# Designing a minibinder against a ribosomal subunit interface protein

How can a small helical protein cover a surface that is both greasy and charged? On the ribosomal subunit interface protein from Bacteroidota, exposed aromatic side chains lie on β-strands among arginines, lysines and acidic residues. A binder that displaces water here has to make up for the polar interactions it takes away.

Target sequence: MNVQIHSVRFDADKKLIDFVHQKLDKLTHVGDGIVNVEVYLRLDKDQERKNKISEIKLDLRRGPLFARKQSKTFEEATDLAINALKRQITKYNQKKRGA

Starting binder, 70 residues: MELDYRYFFEGLYELEREIKRSGISDREAIRRYWRVYRRYGIDITDFSFATFMSDLYPELDDDEILEIIS

Predicted complex (target, then binder):
């Protein structure tokens, strides 16, 4: 699984990057065939408190899945986005059977 | 030309802001999001799109969103 983490227009500290890597590793436990993960960390221009955004593109063999969450911290936003991706992977696997 | 997903996600963010100010219905907003995905050439299934939109519009389920873009 290839992982790319991008901080858009800010410098993410090492602890944040390490946290994101650790959380993304959990996706390997629920999904087969994950090829690539791209994470985009950014700030919301219009929000004062919940202005941390985590956007994740998850590349599967049959196409990408996307999640975008916004929270008070990048860590929480990333965790929420990963949870959304886990739900999507479950639905994706179920649809595989219903061809 | 290679797709830069940073620009795609930024485009989605700017569209979200525009939609909030425009007062359009959720159905029309979802159609505009779908057109952005198609404009950028995103190789996405309608299921994956619907699942992503349901996170943005939590009162709509996947089936309702699929119907909107069908």
């Amino acid at each position: 699984m290839n992982v790319q983490i991008h901080s858009v227009r800010f410098d993410a500290d090492k602890k944040l990057i390490d946290f994101v890597h650790q959380k993304l590793d959990k996706l390997t436990h629920v999904g087969d065939g994950i090829v690539n993960v791209e994470v985009y960390l950014r700030l919301d221009k219009d929000q004062e408190r919940k202005n941390k955004i985590s956007e994740i593109k998850l590349d599967l063999r049959r196409g990408p899945l996307f999640a975008r969450k916004q929270s008070k911290t990048f860590e929480e936003a990333t965790d929420l986005a990963i949870n959304a991706l886990k739900r999507q992977i479950t639905k994706y696997n179920q649809k595989k059977r219903g061809a | 030309m290679e797709l830069d997903y940073r620009y795609f996600f930024e485009g989605l963010y700017e569209l979200e802001r525009e939609i909030k100010r425009s007062g359009i219905s959720d159905r029309e907003a979802i159609r505009r999001y779908w057109r952005v995905y198609r404009r950028y050439g995103i190789d996405i299934t309608d299921f994956s799109f619907a699942t992503f939109m349901s996170d943005l519009y939590p009162e709509l389920d996947d089936d309702e969103i699929l119907e909107i873009i069908s």

All structures here were predicted, and every verdict on binding was computed from them rather than measured. Each round mutated the current lead, the best design up to that point. Residues belong to the binder unless marked as the target's.

## Round 1: F8->L and D62->E

In the F8->L, D62->E variant, predicted recognition of the target was about equal to that of the starting design. F8 in helix 1 had rested against target F66, and D62 in helix 4 had formed a salt bridge with target K91. The variant could not be placed reliably, so contacts could not explain the tie. Neither mutation was kept.

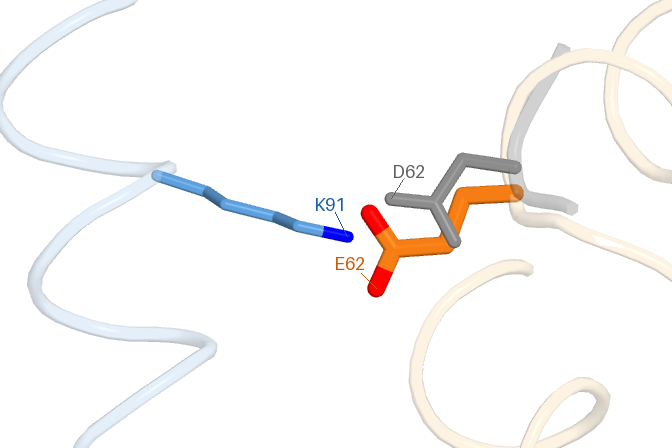
D62->E laid onto the earlier design's pose, with the old side chain gray, the new one orange and target K91 blue. These views use one predicted model apiece and draw its polar contacts as dashes; the discussion ignores those that don't recur across predictions.

## Round 2: R6->V and S48->N

R6->V with S48->N was a predicted improvement on the starting design. In helix 1, valine covered target V8 and Y40 as arginine had. In helix 3, asparagine kept serine's hydrogen bond to the backbone of target P64, added one to the backbone of target R62 and lay against target L65. Elsewhere, E10 paired with target R9 and L12 met target R68, while F47 left target Y92. The longer amide may have suited the target's loop, though neither mutation was tested alone. This variant became the current lead.

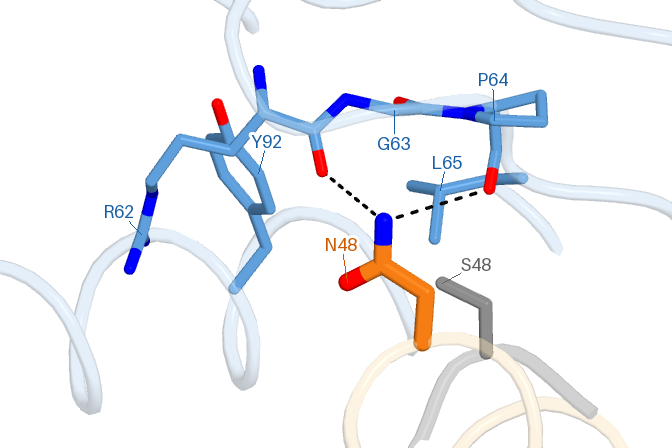
S48->N with target R62, G63, P64, L65 and Y92.

## Round 3: E10->Q and I42->F

Per the model, E10->Q with I42->F probably lowered affinity sharply. E10 in helix 1 had formed salt bridges with target R9 and R42, and loop residue I42 had touched target F66. No dependable binding arrangement emerged. Lost charge, crowding by the new ring or both could have been responsible, and the pair was dropped.

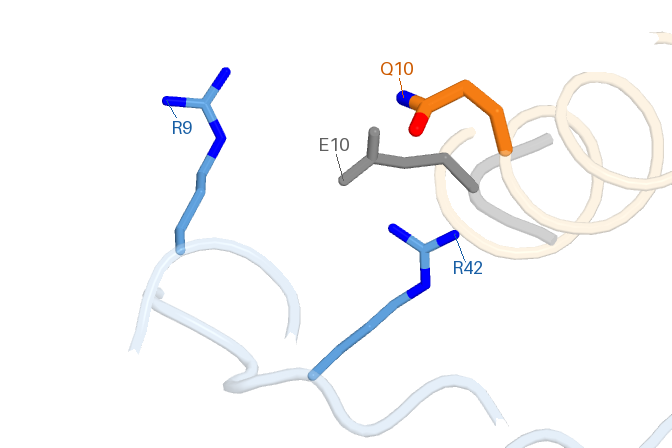
E10->Q with target R9 and R42.

## Round 4: N48->Y

In the N48->Y variant, modelled recognition was far poorer than in the current lead. Asparagine had hydrogen-bonded to the backbone of target R62 and P64, whereas tyrosine left the binder's placement uncertain. A bulky ring probably could not fit where serine and asparagine had bonded. N48 stayed.

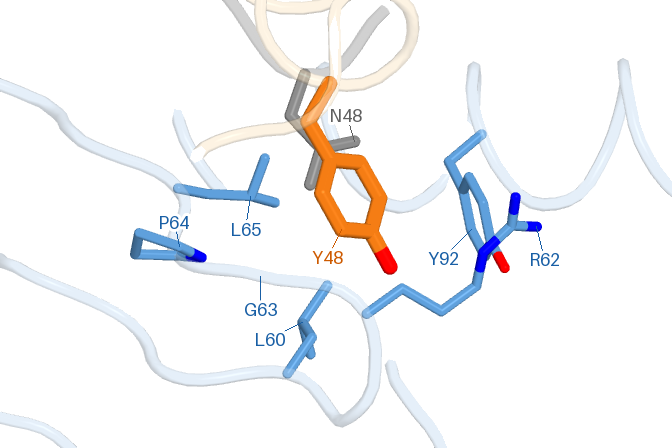
N48->Y with target L60, R62 through L65, and Y92.

## Round 5: I44->Y

I44->Y was a computed regression from the current lead. This loop isoleucine had nestled against target P64 and F66, while tyrosine met target G63 and P64. F47 regained target Y92, but Y13 lost target I53. Reduced nonpolar cover over target F66 was a plausible cause, and isoleucine was retained.

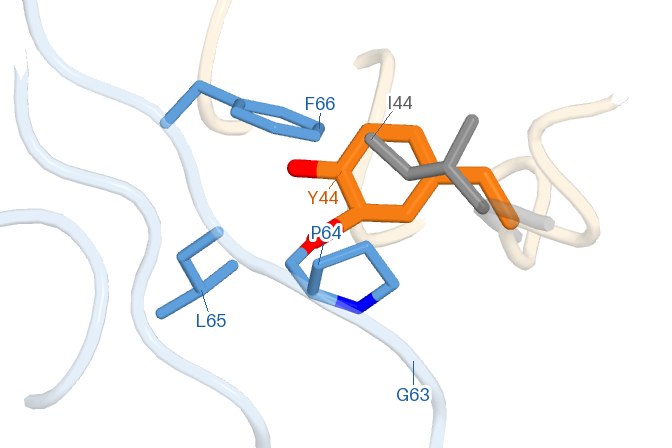
I44->Y with target G63, P64, L65 and F66.

## Round 6: R17->K and Y37->F

According to the model, R17->K with Y37->F probably boosted affinity greatly. Lysine in helix 1 preserved the salt bridge to target D46, and phenylalanine in helix 2 remained against target F66. These unchanged contacts did not explain the gain. Removing a hydroxyl from a nonpolar patch may have helped, but the mutations were never separated. Both entered the current lead.

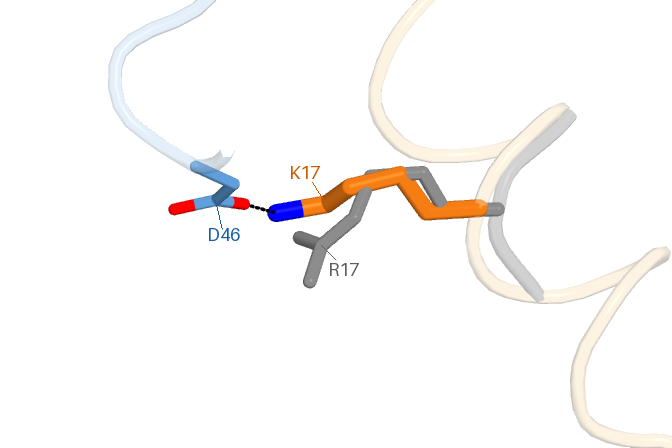
R17->K with target D46.

## Round 7: V6->M and D62->Q

With V6->M and D62->Q, predicted recognition was poorer than in the current lead. Methionine kept valine's contacts with target V8 and Y40. Neutral glutamine only grazed target K91, where aspartate had made a salt bridge. That loss may have mattered, although methionine's bulk could also have contributed. Neither was adopted.

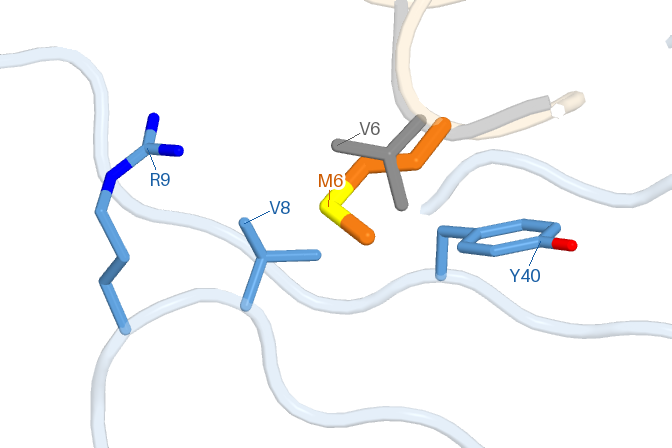
V6->M with target V8, R9 and Y40.

## Round 8: E16->D and F52->Y

E16->D with F52->Y was a modelled step back from the current lead. E16 in helix 1 had formed a salt bridge with target R68, which the shorter aspartate scarcely reached. In helix 3, tyrosine sat against target F66 and A67 as phenylalanine had, and elsewhere Y13 picked up target R42. The cost may have come from the shorter acid or from burying a hydroxyl. Both mutations were discarded.

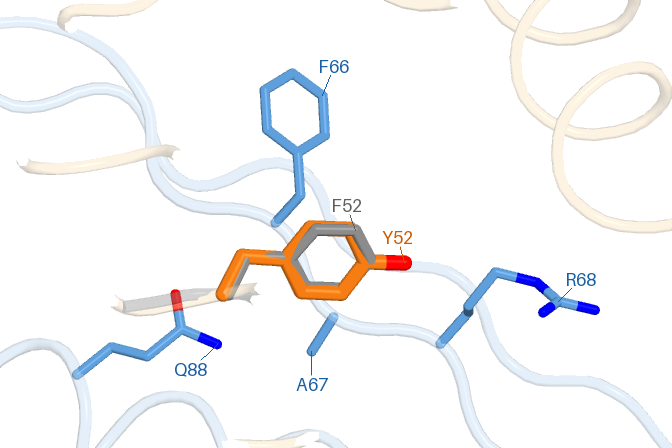
F52->Y with target F66, A67, R68 and Q88.

## Round 9: E10->I and E16->K

The model indicated that E10->I with E16->K probably cut affinity severely. Isoleucine gave up the salt bridges to target R9 and R42, and lysine put a positive charge beside target R68, formerly E16's partner. Y13 replaced L12 against that arginine, and S54 gained a hydrogen bond to target K91. Lost attraction and new repulsion were likely explanations. The current lead stood.

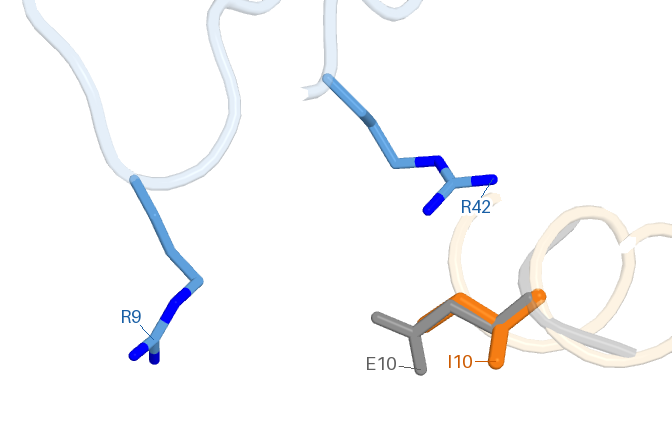
E10->I with target R9 and R42.

## Round 10: F8->L

With F8->L alone, computed recognition was poorer than in the current lead. Leucine still touched target F66, but perhaps less fully than a flat ring. Y13 again replaced L12 against target R68, and K17 settled against target D46. The tie in round 1 had involved a different background and an accompanying mutation. F8 was retained.

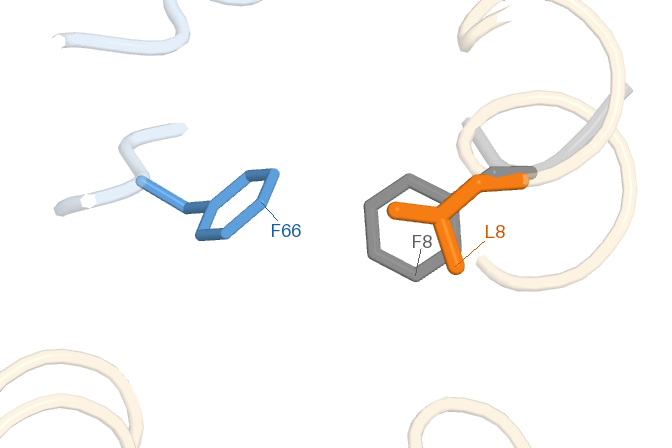
F8->L with target F66.

## Round 11: L12->P

L12->P was a large predicted regression from the current lead. Leucine had leaned on target R68, and the proline variant gave no trustworthy complex. Proline lacks the backbone hydrogen that helices use for bonding, so it probably distorted helix 1. It was rejected.

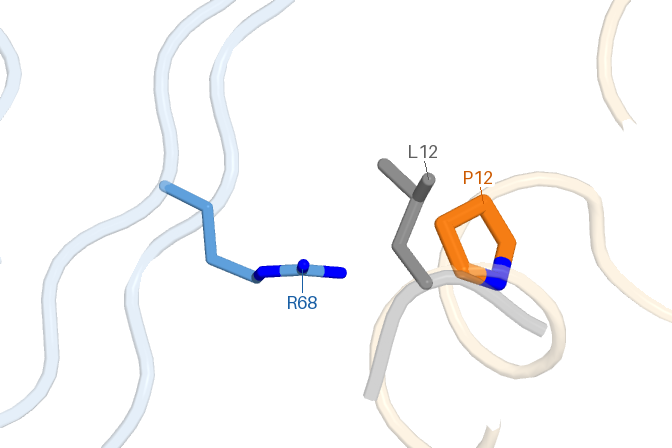
L12->P with target R68.

## Round 12: S54->Y

Per the model, S54->Y probably lowered affinity. Serine in helix 3 had only brushed target K91, whereas tyrosine pressed against it. The added contact did not explain the decline, and serine stayed.

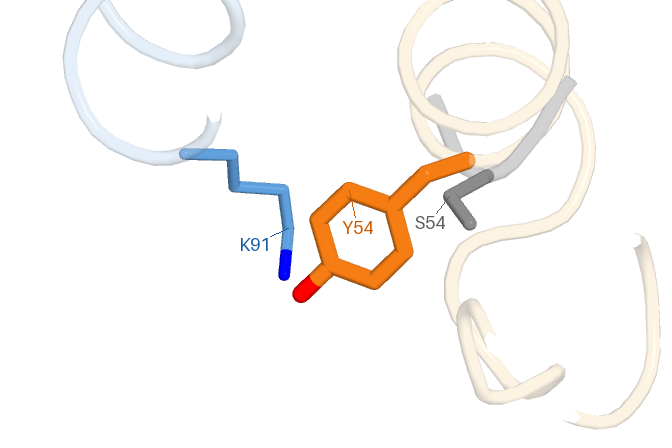
S54->Y with target K91.

## Round 13: F8->Q

In the F8->Q variant, predicted recognition was far poorer than in the current lead. Glutamine left target F66 without finding a lasting partner, and L12 lost target R68. New salt bridges, from K17 to target D44 and from R21 to target D46, apparently could not compensate. Together with leucine's smaller penalty, this suggested that position 8 needed nonpolar surface. The mutation was dropped.

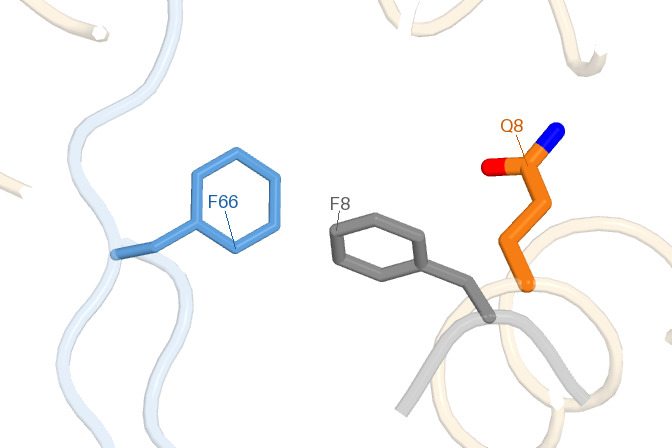
F8->Q with target F66.

## Round 14: I44->F and D55->L

I44->F with D55->L was a steep computed regression from the current lead. I44 had covered target P64 and F66, while D55 in helix 3 had formed salt bridges with target K69 and R87. The variant's position on the target was unresolved. Leucine could not replace those charge pairs, and a ring at 44 may again have fitted poorly. Neither was kept.

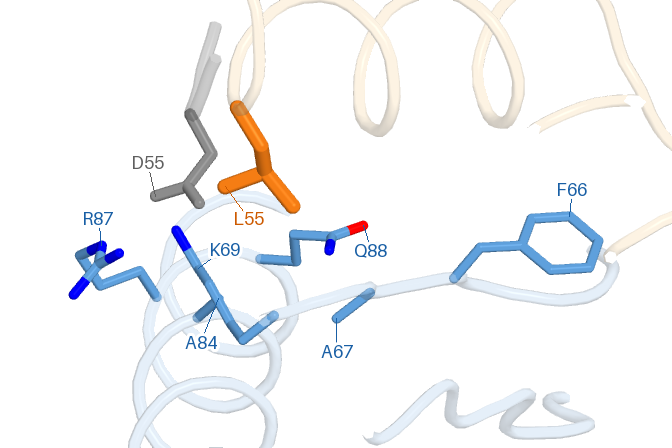
D55->L with target F66, A67, K69, A84, R87 and Q88.

## Round 15: F8->Y and F9->Y

By the model's estimate, F8->Y with F9->Y probably weakened binding greatly. Both helix 1 phenylalanines had touched target F66. Y8 made no persistent target contact, and Y9 kept only target Y40 and E55, while L12 lost target R68. Hydroxyls seemed ill suited to this nonpolar cluster, though their separate effects were unknown. The phenylalanines stayed.

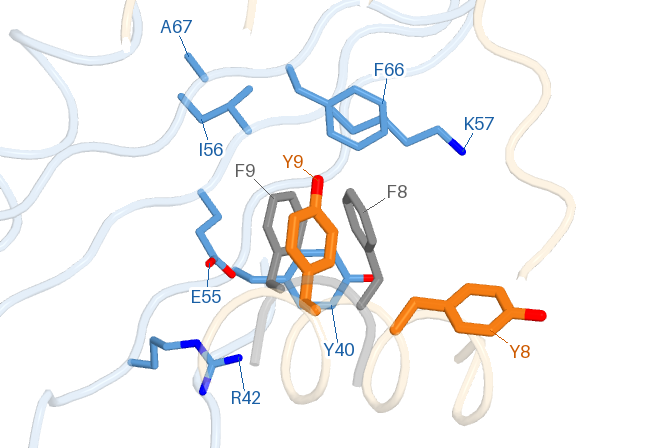
F8->Y and F9->Y with target residues including Y40, E55, K57 and F66.

## Round 16: Y13->A

In the Y13->A variant, predicted recognition improved over the current lead. Tyrosine in helix 1 had hydrogen-bonded to target D44 and D46 and touched target I53, whereas alanine merely skimmed target R42 and R68. K17 gained a salt bridge to target D44, and E10 lost its bridge to target R42. Removing the ring may have given lysine better access to the acidic loop. The mutation was kept.

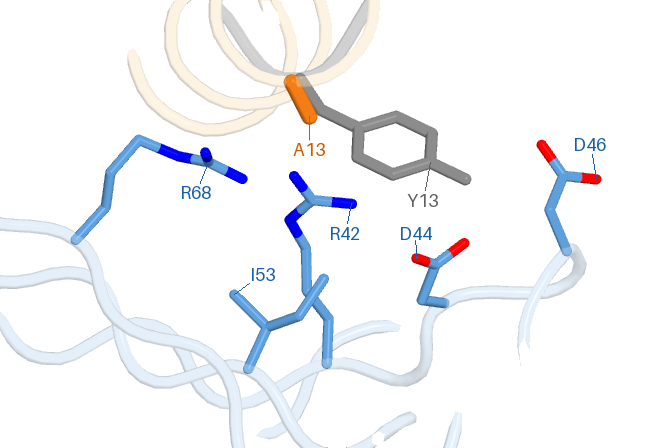
Y13->A with target R42, D44, D46, I53 and R68.

## The final design and what the target wants

The best design came from round 16 and carried R6->V, Y13->A, R17->K, Y37->F and S48->N. It was predicted to bind far better than the start, with a confidently modelled interface.

Final sequence: MELDYVYFFEGLAELEKEIKRSGISDREAIRRYWRVFRRYGIDITDFNFATFMSDLYPELDDDEILEIIS

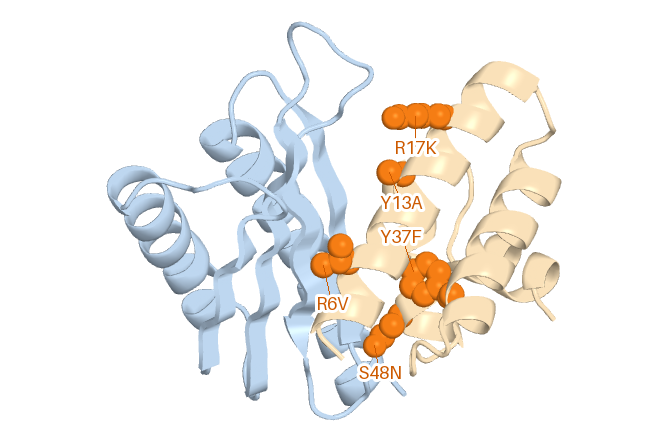
The final complex, with the target pale blue, the binder pale orange and side chains that differ from the start as orange spheres.

The predictions favored a nonpolar cluster around target F66, built from F8, F9, F37, I42, I44 and F52, with Y5 and V6 extending the cover over target Y40. At position 8, phenylalanine outperformed leucine in the later lead, and glutamine fell far behind.

Around that cluster, they favored complementary charges: E10 facing target R9, E16 facing target R68, D55 facing target K69 and R87, D62 facing target K91, and K17 facing target D44 and D46. These positions were only tested in paired mutations, so their individual contributions remained uncertain. A compact hydrogen-bonding side chain suited position 48, and alanine suited position 13 better than tyrosine.

The predictions disfavored tyrosine at 44, 48 or 54, proline within helix 1, and variants that added polar groups around target F66 or removed the acids facing the target's basic residues.